# Reading a minibinder's interface with glutathione S-transferase

The surface covered here belongs to a glutathione S-transferase from Hyphomicrobiales. It is mostly helical, with leucines, methionines and tryptophans interspersed among polar and charged side chains. An 84-residue minibinder meets it mainly through its first and third helices.

Target: MFKLLGRTTSINVRKVLWALDELNMAYEREDWGLPIRDPKTPEFKALNPNAQVPVLIEGKFVLWESNAILIYLAGREGRLLPGQLQQRALALQWLGWQAAELNPPWGYAVNALIRKTPGYDDAAKIAESMAKWGAKMEILEAHLARGEALWRGTSLPLPIFR

Starting binder: GESPLQKFADLMMRVLQPAQNANPSAVDLAVEQALSDFLALLDEMRDDDDDDDDDDDGVSAAVLRIIMASQFEFFFDDDDDDDD

Co-folded model of the target and the binder:
Amino acid sequence: MFKLLGRTTSINVRKVLWALDELNMAYEREDWGLPIRDPKTPEFKALNPNAQVPVLIEGKFVLWESNAILIYLAGREGRLLPGQLQQRALALQWLGWQAAELNPPWGYAVNALIRKTPGYDDAAKIAESMAKWGAKMEILEAHLARGEALWRGTSLPLPIFR
Amino acid sequence: GESPLQKFADLMMRVLQPAQNANPSAVDLAVEQALSDFLALLDEMRDDDDDDDDDDDGVSAAVLRIIMASQFEFFFDDDDDDDD
């Protein structure tokens, strides 16, 4: 039995709810997060020192950070994270690559377009940021295409932002 | 045809292009629609898991779902650092 701490209006909490539903796992949820319930209490900070949702609780096991929670839930089925050491290392390689290589290139575009951060208004830097992210996404796309037999002709991958 | 990763990129671009000139309420609505479309894409990807889940290239359907969910969260979630 899982308990999930987090309001349903948080994208991070909705990611975990999706995974719990996909895996058909039973859970209870408590509303945490502003404005419903302030996570900056000593009680909540004892579970997550960052005072952020979501937090997953399974008996005595407490896990925070939504992507870590997703990896944990996926790994429990044994099909999403391989049990064999080298195969699991390859899966973790791509997950680490996403955090280290895929996320940073488009930080400018996110700040400019979604968060409206002051000073992020240079259209050329926005375009460059999105192009760099697209180039990283093409590395992953090419890898996935190699994993499937390409029985068709000489089709080349298209830029994913066109 | 179009790969799940390509569909994900198209979904993200449908939010980003209008967001450049949109007020915050319009951005919030577009993000809610993108979340709905993203969940539908993930449902498309949950096909029978005995197809090729044992593929040893390190990027199974579930790993790909996690990568895309992490991208979605980083893209649209504003709680990446509380110091902001």

All structures, and all judgments of whether binding rises, falls or holds, come from computation rather than measurement. Each round makes one mutation in the parent sequence, the best design so far.

## The third helix and the loops

Is the binder predicted to be worse after R65W? No, it binds about the same in the model. Arg65, in the third helix, lies against the target's Trp18 and forms a salt bridge with Glu22. Tryptophan gives up that bridge but touches the target's Lys15, Trp18 and Leu70, so added surface may offset the lost charge pair. Arginine stays.

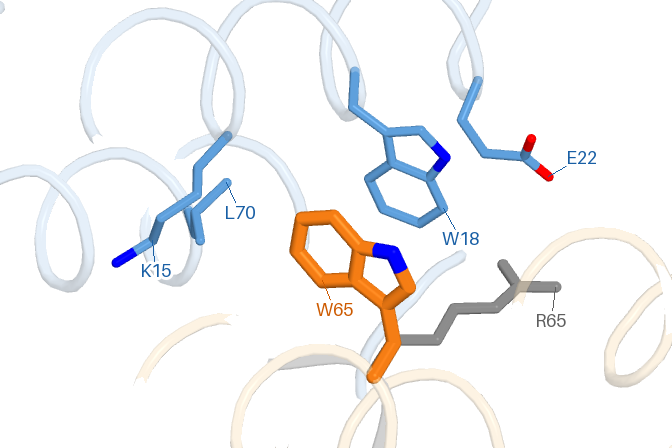
R65W beside the target's Lys15, Trp18, Glu22 and Leu70, with the old side chain gray, the new one orange and target residues blue. Throughout, dashed lines are the polar contacts of just the one model drawn; the discussion ignores those that don't recur across predictions.

What is the expected effect of D77S on binding? Essentially none. Asp77, in the binder's tail, makes a backbone hydrogen bond with the target's Arg115. Serine also hydrogen-bonds to Arg115, suggesting that the negative charge is dispensable. The mutation is not kept.

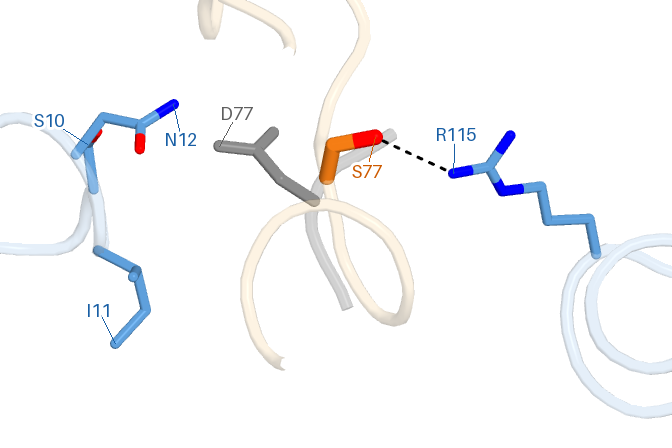
D77S with the target's Ser10, Ile11, Asn12 and Arg115.

Does N21F weaken the modelled interaction? No, its strength is essentially unaffected. Asn21, in the loop after the first helix, has no lasting target contact, whereas phenylalanine reaches the target's Leu113. However, the binder shifts and its Ala19 loses a backbone hydrogen bond to the target's Lys116. Gains and losses may cancel, and the parent sequence stands.

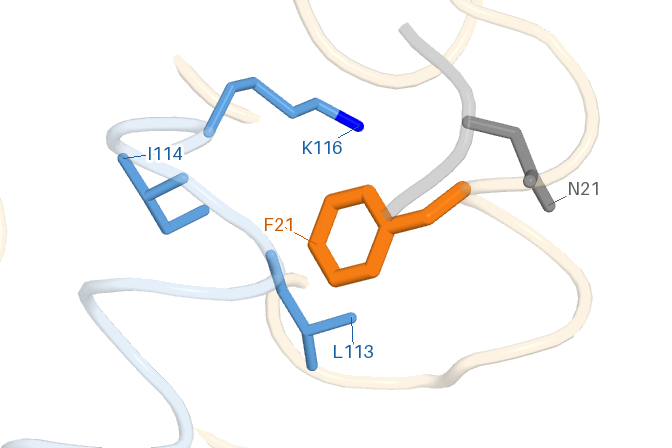
N21F with the target's Leu113, Ile114 and Lys116.

## Around the target's Trp133

Does predicted binding survive Q71K intact? No, it weakens. Gln71, in the third helix, rests against the target's Leu102 and Trp106 and hydrogen-bonds to Asn103 and Trp133. With lysine, the binder cannot be placed reliably, so its new contacts are unknown. Plausibly, a positive charge that cannot accept hydrogen bonds is a poor substitute for the neutral amide. Glutamine stays.

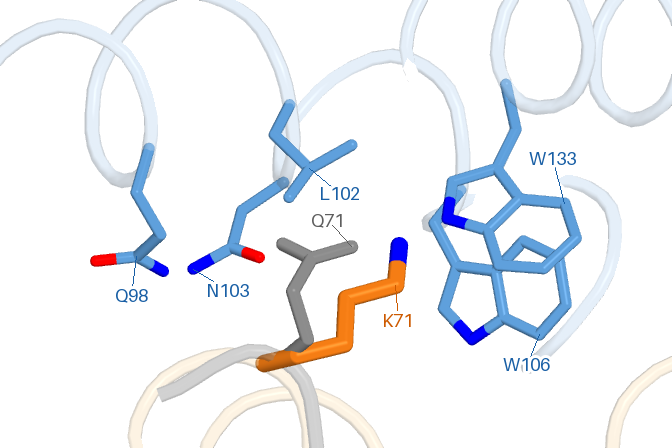
Q71K with the target's Gln98, Leu102, Asn103, Trp106 and Trp133.

Is the binder expected to be worse after F8T? Yes, it is predicted to bind less well. Phe8, in the first helix, leans on the target's Met137, and the threonine variant yields no trustworthy arrangement of the complex. Threonine is smaller, more polar and less suited to helices, so the cause could lie in the interface or the binder's own fold. The mutation is dropped.

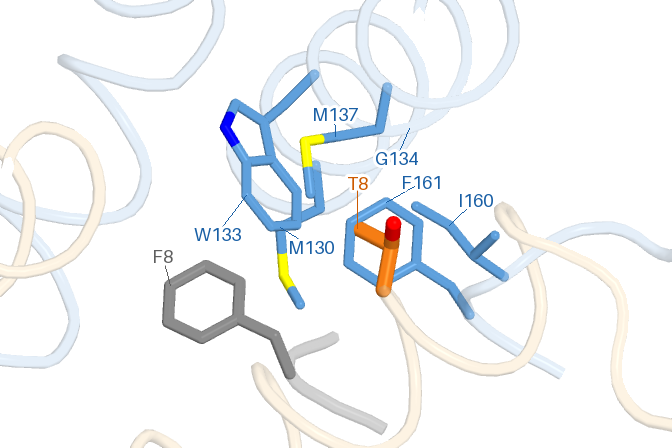
F8T, laid onto the earlier design's pose, with the target's Met130, Trp133, Met137 and Ile160.

## The end of the third helix

What should we expect F74S to do to binding? It is predicted to enhance it greatly. Phe74 touches the target's Asn103 and Trp106 and makes a backbone hydrogen bond with Arg115. Serine keeps the Arg115 bond and the Trp106 contact, and adds a hydrogen bond to Trp106.

Other binder residues adjust. Leu16 reaches the target's Trp106, and Gln71 trades its earlier hydrogen bonds for ones to the target's Gln98 and the backbone of Asn103. Phe8 loses Met137, so that contact alone seems not to explain the previous round. A small hydroxyl side chain probably lets the binder settle around Trp106 better than a bulky ring does. This variant becomes the parent sequence.

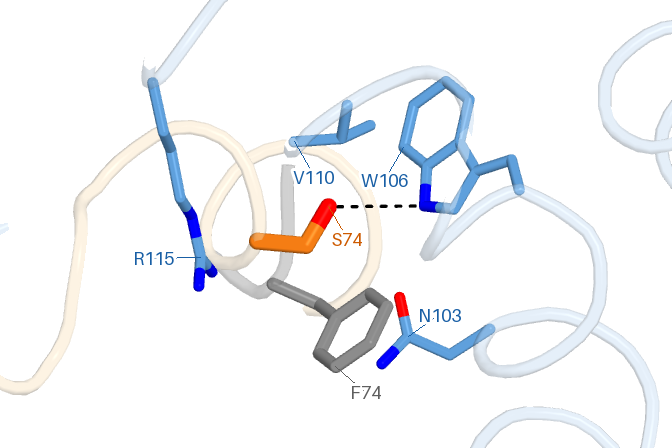
F74S with the target's Asn103, Trp106, Val110 and Arg115.

Does E73V weaken the predicted interaction? Yes, it does. Both the binder's Glu73 and its replacement touch the target's Ile11, so direct contacts do not explain the decline. Elsewhere, the binder's Phe75 loses the target's Trp106, and its Ala22 loses a backbone hydrogen bond to Lys116. Branched valine may unsettle the helix, or suit the nearby target residues Asn12 and Lys15 less well than glutamate. Glutamate stays.

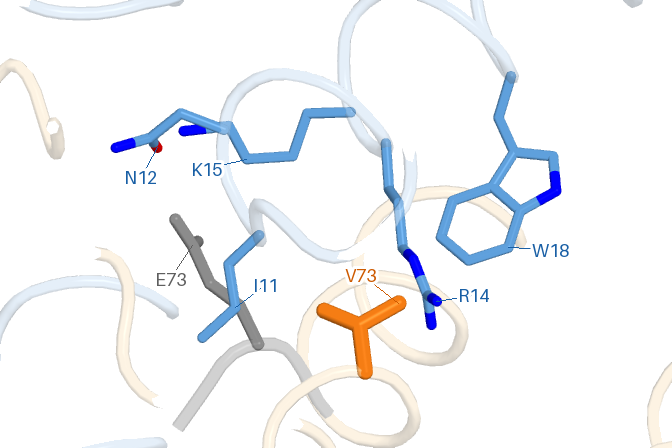
E73V with the target's Ile11, Asn12, Arg14 and Lys15.

Does modelled binding survive F72M? Yes, intact. Methionine meets the target's Ile11 just as the binder's Phe72 does, suggesting that a flexible hydrophobic chain can stand in for the ring. The bond between the binder's Ala22 and the target's Lys116 disappears here too, without evident cost. The mutation is not adopted.

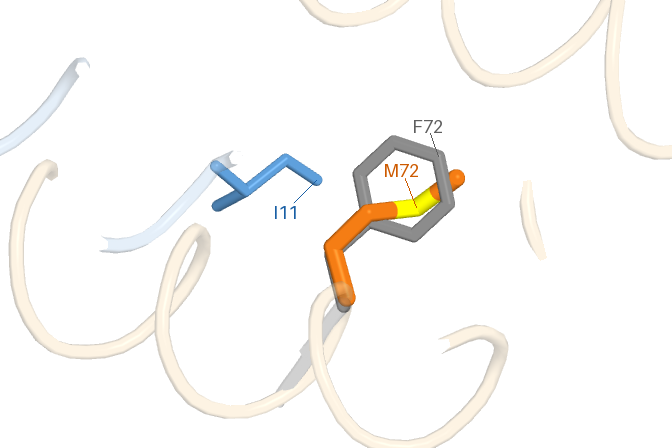
F72M with the target's Ile11.

Does F76M make this a worse binder? No, predicted binding is about the same. In the parent sequence, Phe76 lies against the target's Ile11, while methionine only grazes Arg115. The binder's Phe8 regains the target's Met137, and its Arg65 loses the salt bridge to Glu22. The ring appears replaceable, but with no gain, it stays.

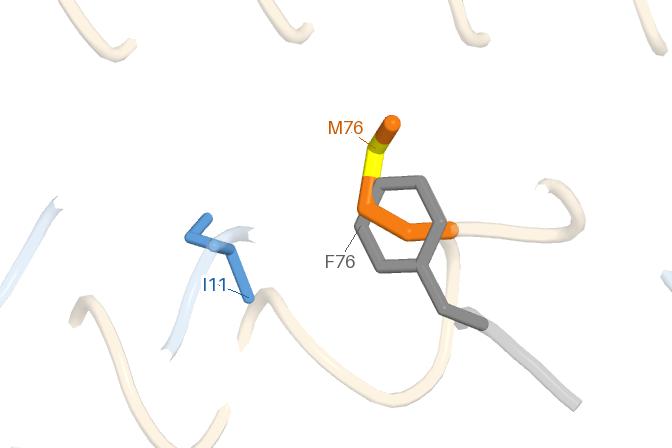
F76M with the target's Ile11.

## The start of the third helix

How is A62F expected to affect binding? It is expected to enhance it. The binder's Ala62 reaches only the target's Leu80, while phenylalanine spans Leu70, Leu80 and Leu81. The ring probably fills hydrophobic space that a methyl group leaves open. The mutation joins F74S in the parent sequence.

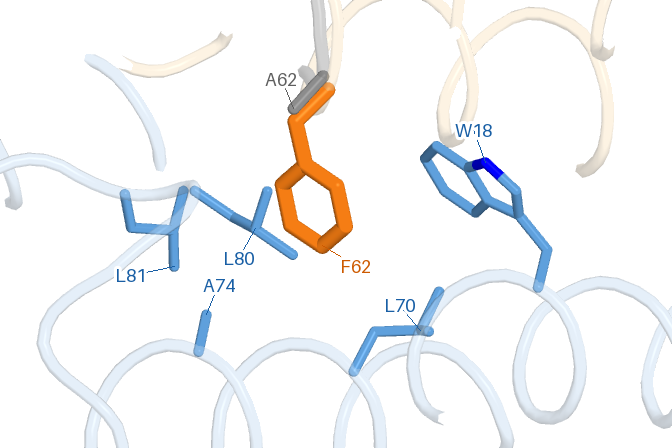
A62F with the target's Trp18, Leu70, Ala74, Leu80 and Leu81.

## The acidic stretches and the third helix

Does D48A weaken the computed interaction? No, it is essentially unaffected. Position 48 lies in the acidic loop before the binder's third helix, and neither aspartate nor alanine holds a contact with the target. That likely explains why removing the charge matters little. Aspartate stays.

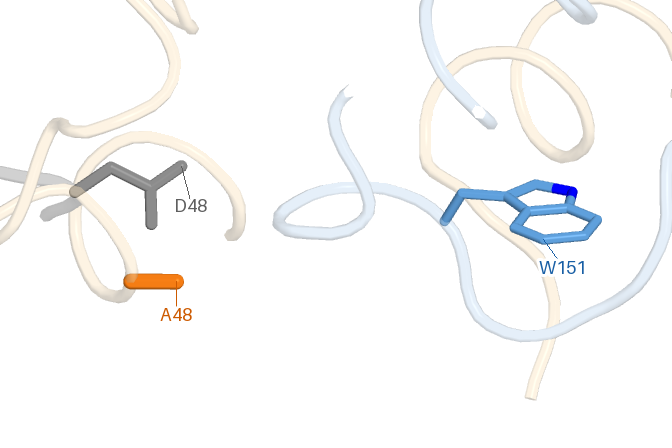
D48A with the target's Trp151.

Is binding predicted to survive D84N? Yes, it holds steady. At the binder's C-terminus, neither the acid nor its amide engages the target consistently. The binder's Asp81 gains a salt bridge to the target's Arg7, but without a predicted benefit, and the parent sequence is unchanged.

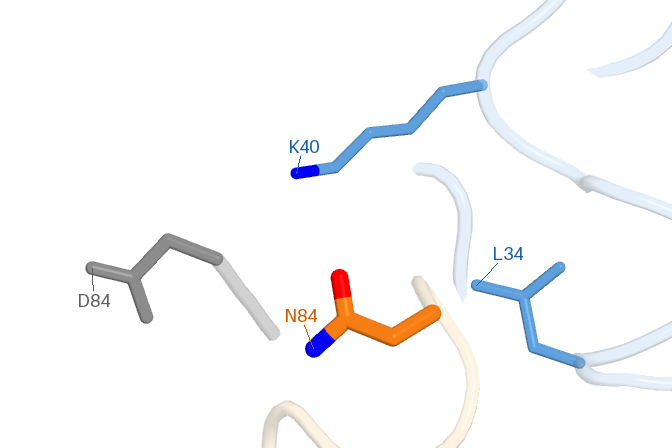
D84N, with the old binder laid onto the new pose, and the target's Leu34 and Lys40.

Is this a worse binder after Q71T? Yes, according to the prediction. The binder's Gln71 now touches the target's Gln98, Leu102, Asn103 and Trp106, hydrogen-bonding to Gln98 and the Asn103 backbone. Threonine keeps the Gln98 bond and the Leu102 contact but loses Asn103 and Trp106. The binder's Leu16 also leaves Trp106. Taken with the lysine result, this suggests that the site needs both reach and a neutral polar tip. Glutamine is retained.

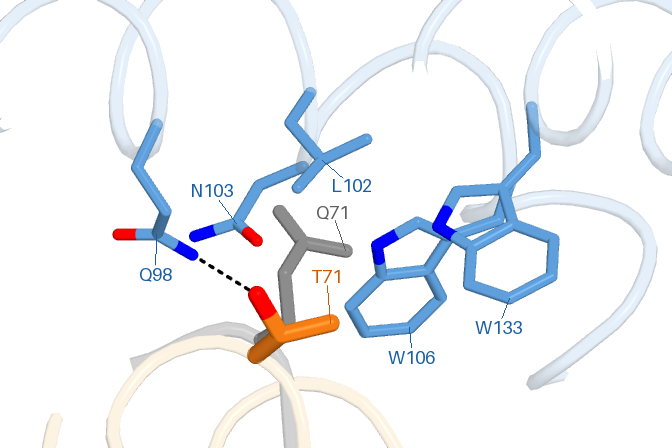
Q71T with the target's Gln98, Leu102, Asn103, Trp106 and Trp133.

What effect on binding is expected from D56E? None to speak of. Asp56, in the binder's acidic loop, just brushes the target's Gln87 and Leu90, as does the longer glutamate. New contacts elsewhere, including the binder's Arg46 against the target's Glu22, bring no predicted advantage. The mutation is set aside.

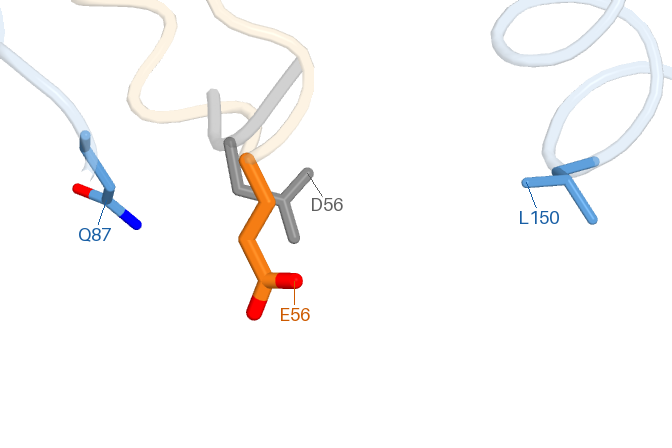
D56E with the target's Gln87 and Leu150.

Does D50E loosen the modelled interaction? No, it is much as before. In the same binder loop, position 50 has no persistent target partner with either side chain, so the extra length seems to have nothing to act on. Aspartate stays.

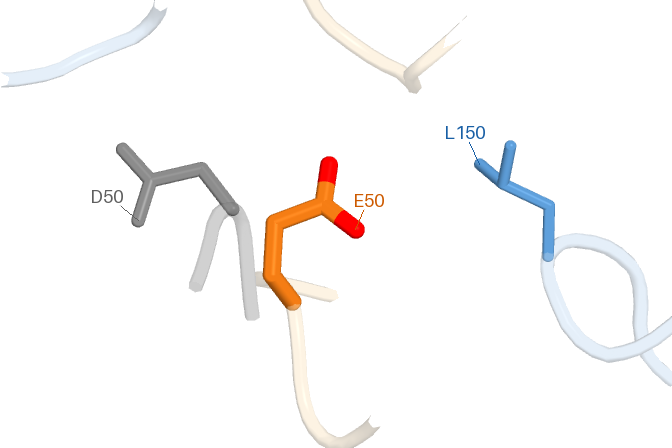
D50E, with the old binder laid onto the new pose, and the target's Leu150.

## What this target wants

The best design carries F74S and A62F. It is predicted to bind far better than the starting binder, with a confidently modelled interface.

Final binder: GESPLQKFADLMMRVLQPAQNANPSAVDLAVEQALSDFLALLDEMRDDDDDDDDDDDGVSAFVLRIIMASQFESFFDDDDDDDD

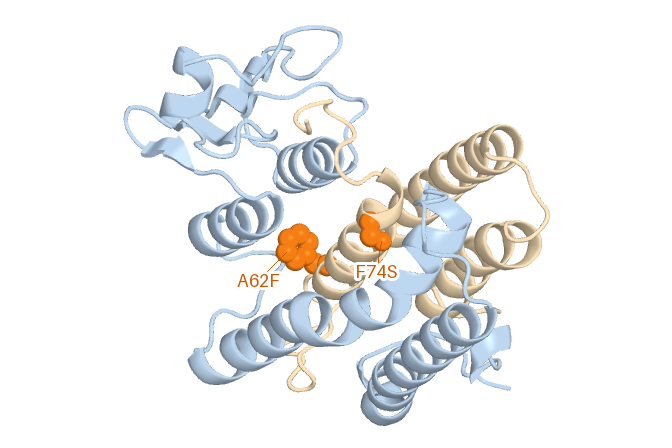
The final complex, with the target pale blue, the binder pale orange and the side chains that differ from the start as orange spheres.

The predictions favor a binder anchored by its third helix. Position 62 prefers a large hydrophobic side chain against the target's Leu70, Leu80 and Leu81, while position 74 prefers a small hydrogen-bonding one beside Trp106. Position 71 does best with glutamine, which reaches the target's Gln98 and Asn103, and position 73 with glutamate, near Ile11 and Asn12.

Hydrophobic contacts surround these positions, though their individual importance is untested. The binder's Leu5 and Val59 meet the target's Leu140 and Leu144, and its Leu16 and Phe75 meet Trp106 and Ile114.

Binder positions 72 and 76 tolerate methionine, 65 tolerates tryptophan, and the mutations tried in the loops and tail change little. The predictions argue against lysine or threonine at 71, valine at 73, threonine at 8 and a return to phenylalanine at 74.